# A nanobody against an ArsR family regulator

The target is an ArsR family transcriptional regulator from Thermoprotei.

Target sequence: MVLKISKSNILKIILDELEEAGGAMRDKDLFEILRRDIPDLSMKEFIRYLLILEFNGCIDVSTIGENLRAVNLIKKCQEKEESSSEEES

Starting nanobody, numbered sequentially rather than by an antibody scheme: QVQLQESGGGLVQAGGSLRLSCAASGTTISTSHSGWYRQAPGKEREFVATITINGVTFYADSVKGRFTISRDNAKNTVYLQMNSLKPEDTAVYYCAVKEIGRFSTDYEFRYWGQGTQVTVSS

In silico complex, binder last:
Amino acid sequence: MVLKISKSNILKIILDELEEAGGAMRDKDLFEILRRDIPDLSMKEFIRYLLILEFNGCIDVSTIGENLRAVNLIKKCQEKEESSSEEES
Amino acid sequence: QVQLQESGGGLVQAGGSLRLSCAASGTTISTSHSGWYRQAPGKEREFVATITINGVTFYADSVKGRFTISRDNAKNTVYLQMNSLKPEDTAVYYCAVKEIGRFSTDYEFRYWGQGTQVTVSS
Repeated sequence: MVLKISKSNILKIILDELEEAGGAMRDKDLFEILRRDIPDLSMKEFIRYLLILEFNGCIDVSTIGENLRAVNLIKKCQEKEESSSEEES
Repeated sequence: QVQLQESGGGLVQAGGSLRLSCAASGTTISTSHSGWYRQAPGKEREFVATITINGVTFYADSVKGRFTISRDNAKNTVYLQMNSLKPEDTAVYYCAVKEIGRFSTDYEFRYWGQGTQVTVSS
């Protein structure tokens, strides 16, 4: 069963997966993991979510070879102001 | 004024080992992504290994299990331990560094060393 997942929930899932992986994953591995929960997630949408996280300083995306990109966790970004009470700033 | 100085290359017999070093100045290895690339004559430069700011490593399939990337943050130095060398590993090996940035659209490694020759004879 596939549920519509909000934008901020998807961003949180990405950060959680990166943390569980020790701070970095290949972008295609991360995409495949996300598609297990969000089967209709497109690559275009996935890239857009990565750009949002990178713009906010939460991740870094680096090209490390032919058709290889790594997504790297930089800092623990939580939800915006609505989630500030849940974690350290 | 970032400078990357590779060393440790040379001639080695197949099956042998070499350890490459990359001493960095003008940038801090512990807050950067670091990698090794190689280029054989007449071929495009290819990825060998990367160690991320978080210490996570990635390897090309052709070297996985034989090469190990590491770093010594106190010496500001990145290493590539190369074991079980094969003639096809013959190339100039380049150290590369990328500093992270909040608004960078440049995903490629920015700084490169001059390279060190590795030659593996049969």

All structures here, and all verdicts on whether binding rises, falls or holds, are computed rather than measured.

## CDR3 and CDR2

Step 1. Up, down, or flat: binding after K98L?

Prediction: Down. In the baseline, our best design so far, CDR3's K98 forms a salt bridge with target D60 and a hydrogen bond with target S62. Leucine can make neither, a likely reason the variant has no reliable placement.

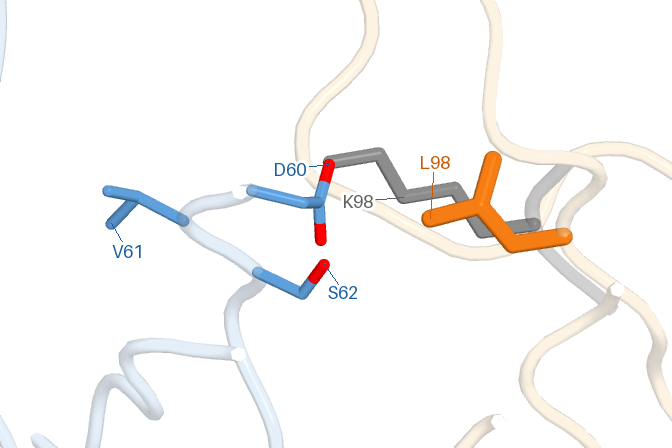
K98L near target D60, V61 and S62, with the old side chain gray, the new one orange and target residues blue. The close-ups each come from a single predicted structure, whose polar contacts are dashed; the discussion ignores those that don't recur across predictions.

Step 2. What do F58W, R102K, F103G and F109L together do to binding?

Prediction: It becomes much weaker. Three of these replace phenylalanines that touch the target: F58 in CDR2 covers the patch around A24, while F103 and F109 in CDR3 meet F55 and I64. The new complex is too uncertain to single out a cause.

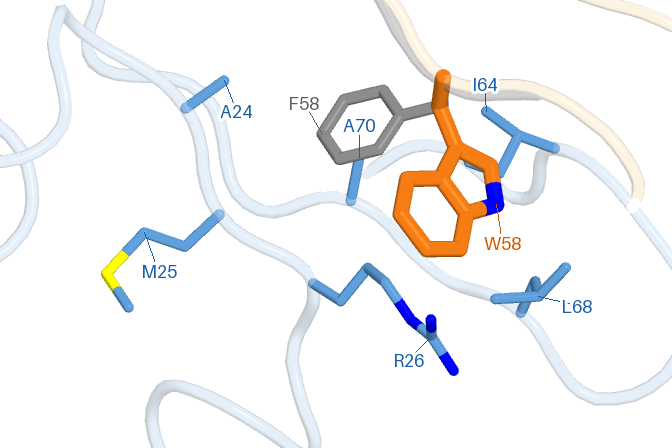
F58W, overlaid on the baseline pose, near target A24, R26 and I64.

Step 3. Judge the variant with T52Y, I53E, K98L and F103P: does binding drop?

Prediction: Yes, steeply. Binder T52 originally rests on target N72, and I53 grazes target I74. No dependable structure shows their replacements, but K98L already hurts alone and probably contributes.

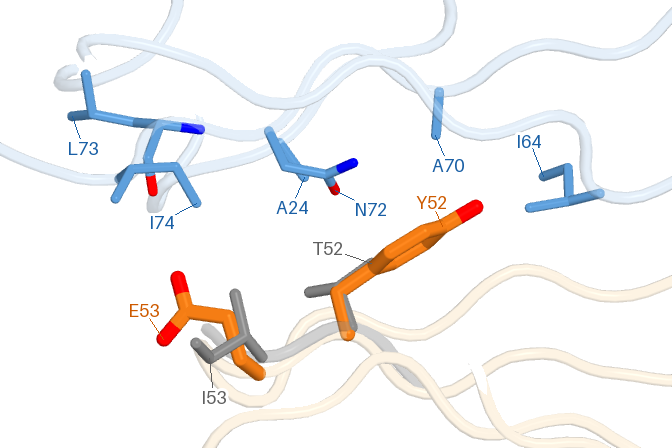
T52Y and I53E, overlaid on the baseline pose, near target A24, N72 and I74.

Step 4. Up, down, or flat after T52V, I100V and R102E?

Prediction: Down. Glutamate should relieve the repulsion between binder R102 and target K75. However, valine shortens I100, which lies against target D60 and I74, and removes T52's hydroxyl. With the docking uncertain, these effects cannot be separated.

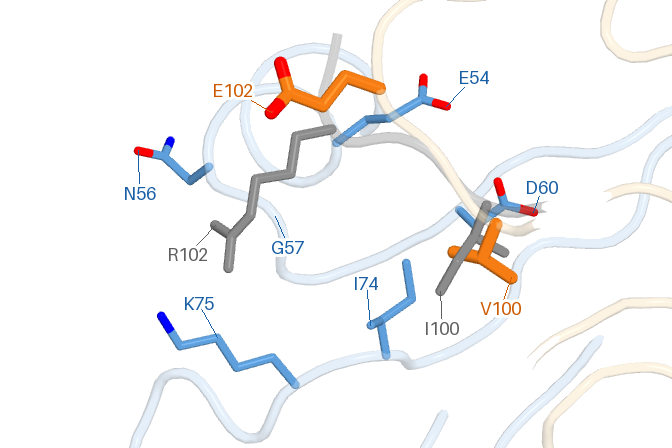
I100V and R102E near target D60, I74 and K75.

Step 5. How do T52A, I100T and Y107W affect binding?

Prediction: It weakens. Two side chains shrink, and CDR3 gives up the tyrosine hydroxyl that can hydrogen-bond to target E54. Either could matter, but the model cannot settle on an arrangement.

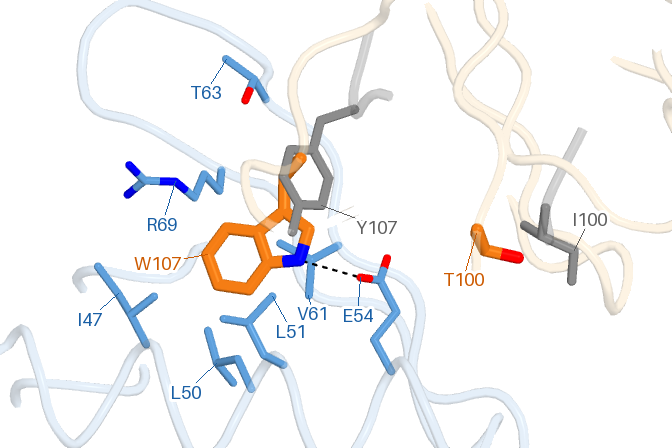
Y107W and I100T, with target L51, E54 and V61 among the residues shown.

## Around binder positions 58 and 107

Step 6. Judge F58G, I100L, Y107R and F109I together: does binding fall?

Prediction: Yes, sharply. Glycine removes the ring that covers target A24, M25, R26, I64 and A70. That is a plausible cause, though three CDR3 mutations accompany it and the geometry is unresolved.

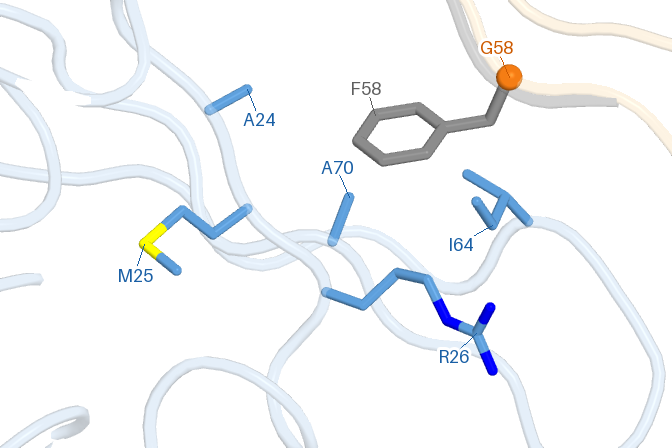
F58G, overlaid on the baseline pose, near target A24, M25, R26, I64 and A70.

Step 7. Up, down, or flat with N54S, F58L and F109Y?

Prediction: Far down. Binder N54 hydrogen-bonds to the target backbone at G23 and L73, which a shorter serine may not reach. Leucine also offers less surface than F58. No trustworthy complex emerges to test either idea.

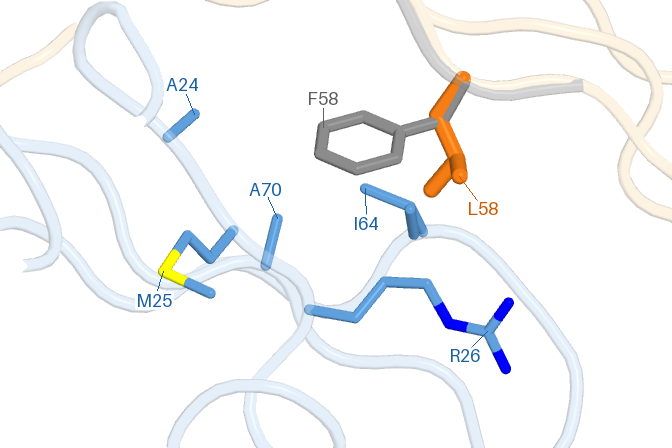
F58L, overlaid on the baseline pose, near target A24, R26 and I64.

Step 8. What consequence do H33N, T50Y, F58L and F109L have?

Prediction: Much weaker binding. CDR1's H33 originally hydrogen-bonds to target D60, and T50 sits against target I64, where tyrosine might be crowded. Position 58 again loses its ring, but the uncertain placement leaves the cause open.

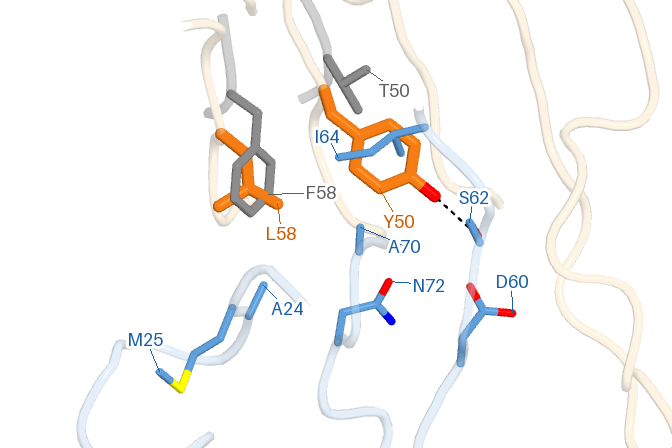
F58L and T50Y near target A24, I64 and A70.

Step 9. Judge F58V alone: does binding drop?

Prediction: Yes, heavily. This mutation isolates position 58, and the binder no longer docks convincingly. Valine is hydrophobic but short, suggesting that the target patch from A24 to I64 needs a broad side chain.

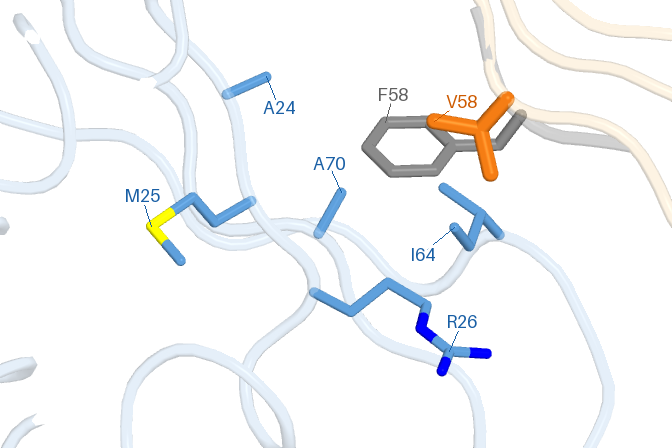
F58V near target A24, M25, R26, I64 and A70.

Step 10. Up, down, or flat after Y107R alone?

Prediction: Far up. Tyrosine's hydrogen bond to target E54 becomes a salt bridge, while packing on target V61 and backbone pairing with T63 survive. The charge pair apparently outweighs having the target's positive R69 nearby. Framework Y37 also gains packing on target I64.

Step 6's other mutations evidently masked this benefit. Y107R joins the baseline.

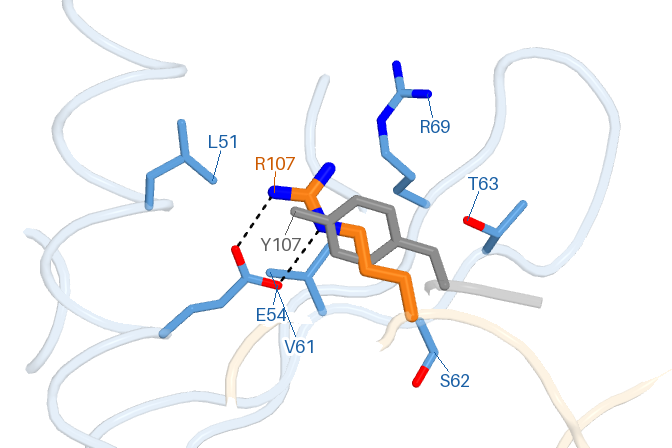
Y107R near target E54, V61, T63 and R69.

## The CDR2 face

Step 11. What do I53F, F58W and R102A do to binding?

Prediction: Little; it stays about the same. F53 settles against target N72 and I74, where isoleucine hardly reached. W58 picks up target L68 but lets go of A24 and A70, and position 102 has no lasting contact either way. Binder Y37 loses its hold on target I64, so gains and losses may cancel. The baseline stays.

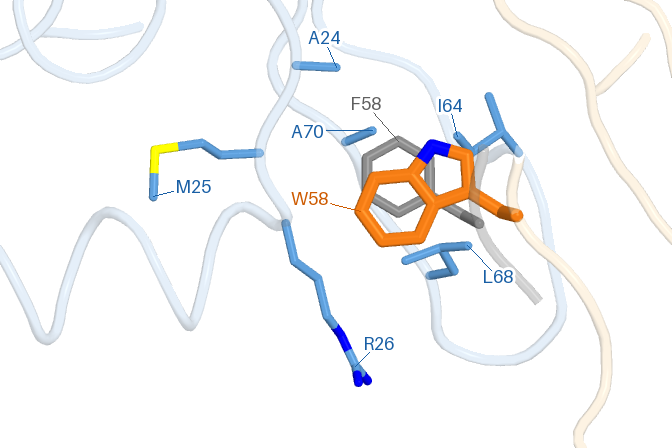
F58W near target M25, R26, I64 and L68.

Step 12. Judge T52L, I53F, F58W and F103P together: does binding drop?

Prediction: No, it climbs. F53 again meets target N72 and I74, and W58 now reaches L68 while keeping A70. P103, replacing a phenylalanine with no stable contact in this baseline, lies against target N56 and G57. L52 trades threonine's packing on N72 for light touches on target A24, I64, A70 and N72.

The differences from step 11 lie at binder positions 52, 102 and 103, but none is isolated. All four mutations carry forward.

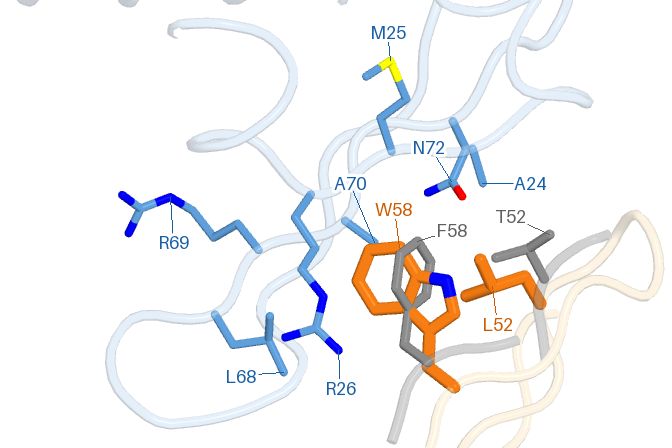
F58W and T52L near target A24, L68, A70 and N72.

Step 13. Up, down, or flat with L52F, Y59L and P103N?

Prediction: Up. F52 presses against the target's A24, I64, A70 and N72, which leucine only brushes. Position 59 loses a faint touch on target R26, and position 103 loses its packing. Better filling at 52 is the likeliest explanation, though the mutations arrive together. All three enter the baseline.

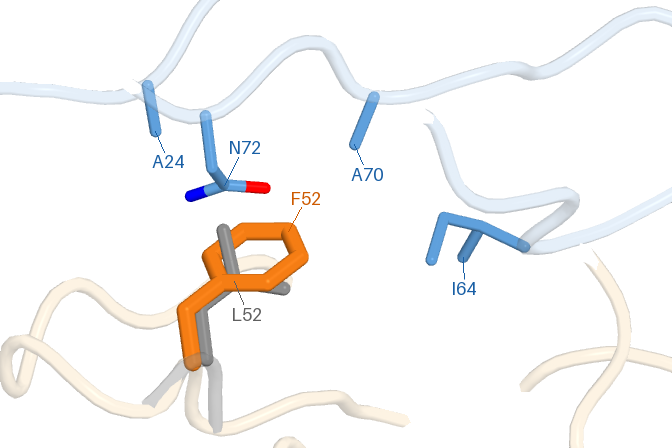
L52F near target A24, I64, A70 and N72.

## Binder positions 98 and 52

Step 14. How do N54M, K98R and F109Y change binding?

Prediction: It becomes weaker. M54 gains packing on target N72 but gives up the hydrogen bond to G23's backbone. R98 keeps the salt bridge to target D60, yet its hydrogen bond moves from S62 to V61's backbone. Y109 still rests on target I64, while neighboring binder E108 loses its bond to target T63. The disturbed polar contacts may be responsible.

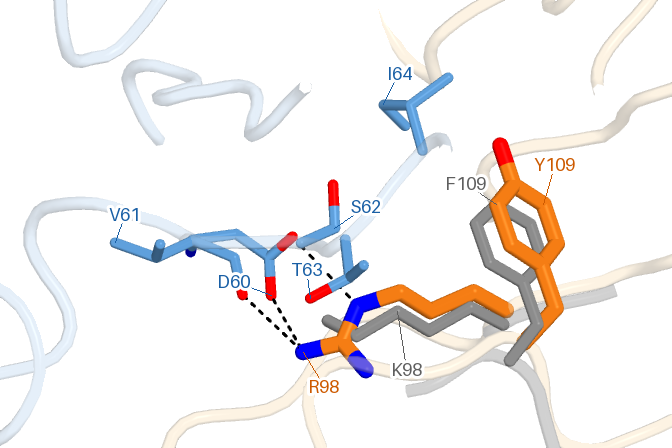
K98R and F109Y near target D60, V61, S62 and I64.

Step 15. Judge K98N: does binding fall?

Prediction: Yes, sharply. Short, neutral asparagine loses the salt bridge to target D60 and only skims S62. Binder I100 and E108 also lose contacts. Together with K98L, this suggests that the site needs lysine's reach and charge.

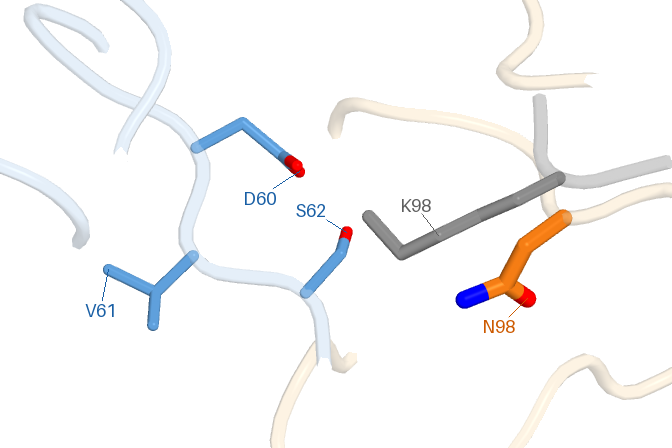
K98N near target D60, V61 and S62.

Step 16. Up, down, or flat after F52T?

Prediction: Far down. Restoring the original threonine leaves only glancing contact with target I64 and N72. Binder Y37 also loses target I64, and W58 loses target A70. In this design the ring appears to both fill space and support its neighbors, backing the reading of step 13.

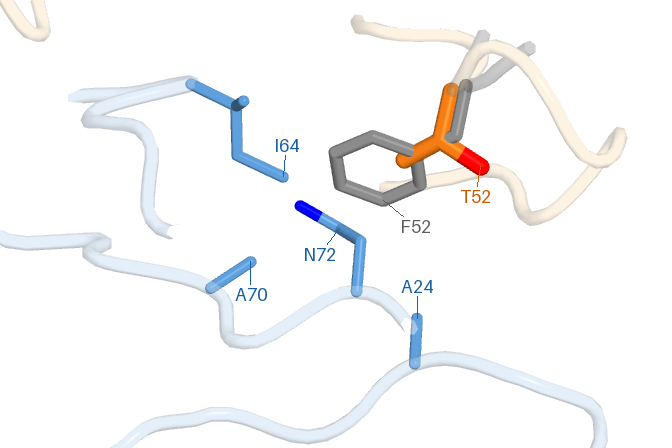
F52T near target A24, I64, A70 and N72.

## What this target wants

The best design comes from step 13 and carries T52F, I53F, F58W, Y59L, F103N and Y107R. It has a confidently modelled interface and is predicted to bind far better than the start.

Final sequence: QVQLQESGGGLVQAGGSLRLSCAASGTTISTSHSGWYRQAPGKEREFVATIFFNGVTWLADSVKGRFTISRDNAKNTVYLQMNSLKPEDTAVYYCAVKEIGRNSTDREFRYWGQGTQVTVSS

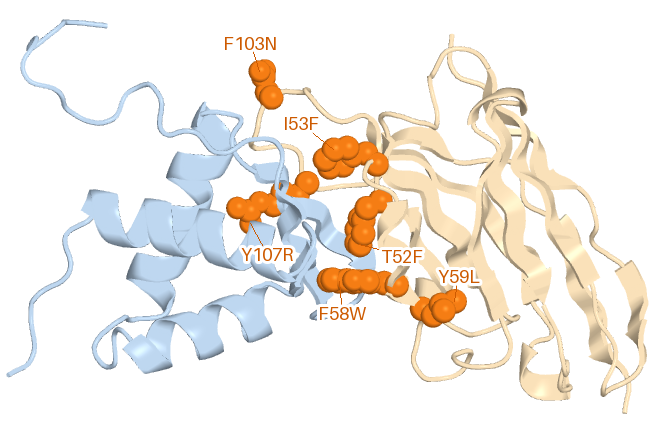
The final complex, with the target pale blue, the binder pale orange and side chains that differ from the start as orange spheres.

The predictions favor positive charges facing the target's acids: lysine at binder position 98 for D60, and arginine at 107 for E54. They also favor broad aromatics, with phenylalanine at 52 and phenylalanine or tryptophan at 58, covering the target surface around A24, I64 and A70.

Supporting contacts look worth keeping, although none is tested alone. Binder Y37, F47 and F109 surround target I64, and F53 and I100 meet target I74. Binder H33, N54 and E108 hydrogen-bond to target D60, G23 and T63, respectively.

The predictions argue against neutral residues at 98, small or aliphatic ones at 58, and shrinking F52. They also caution against discarding a mutation because its group fares poorly, as Y107R shows.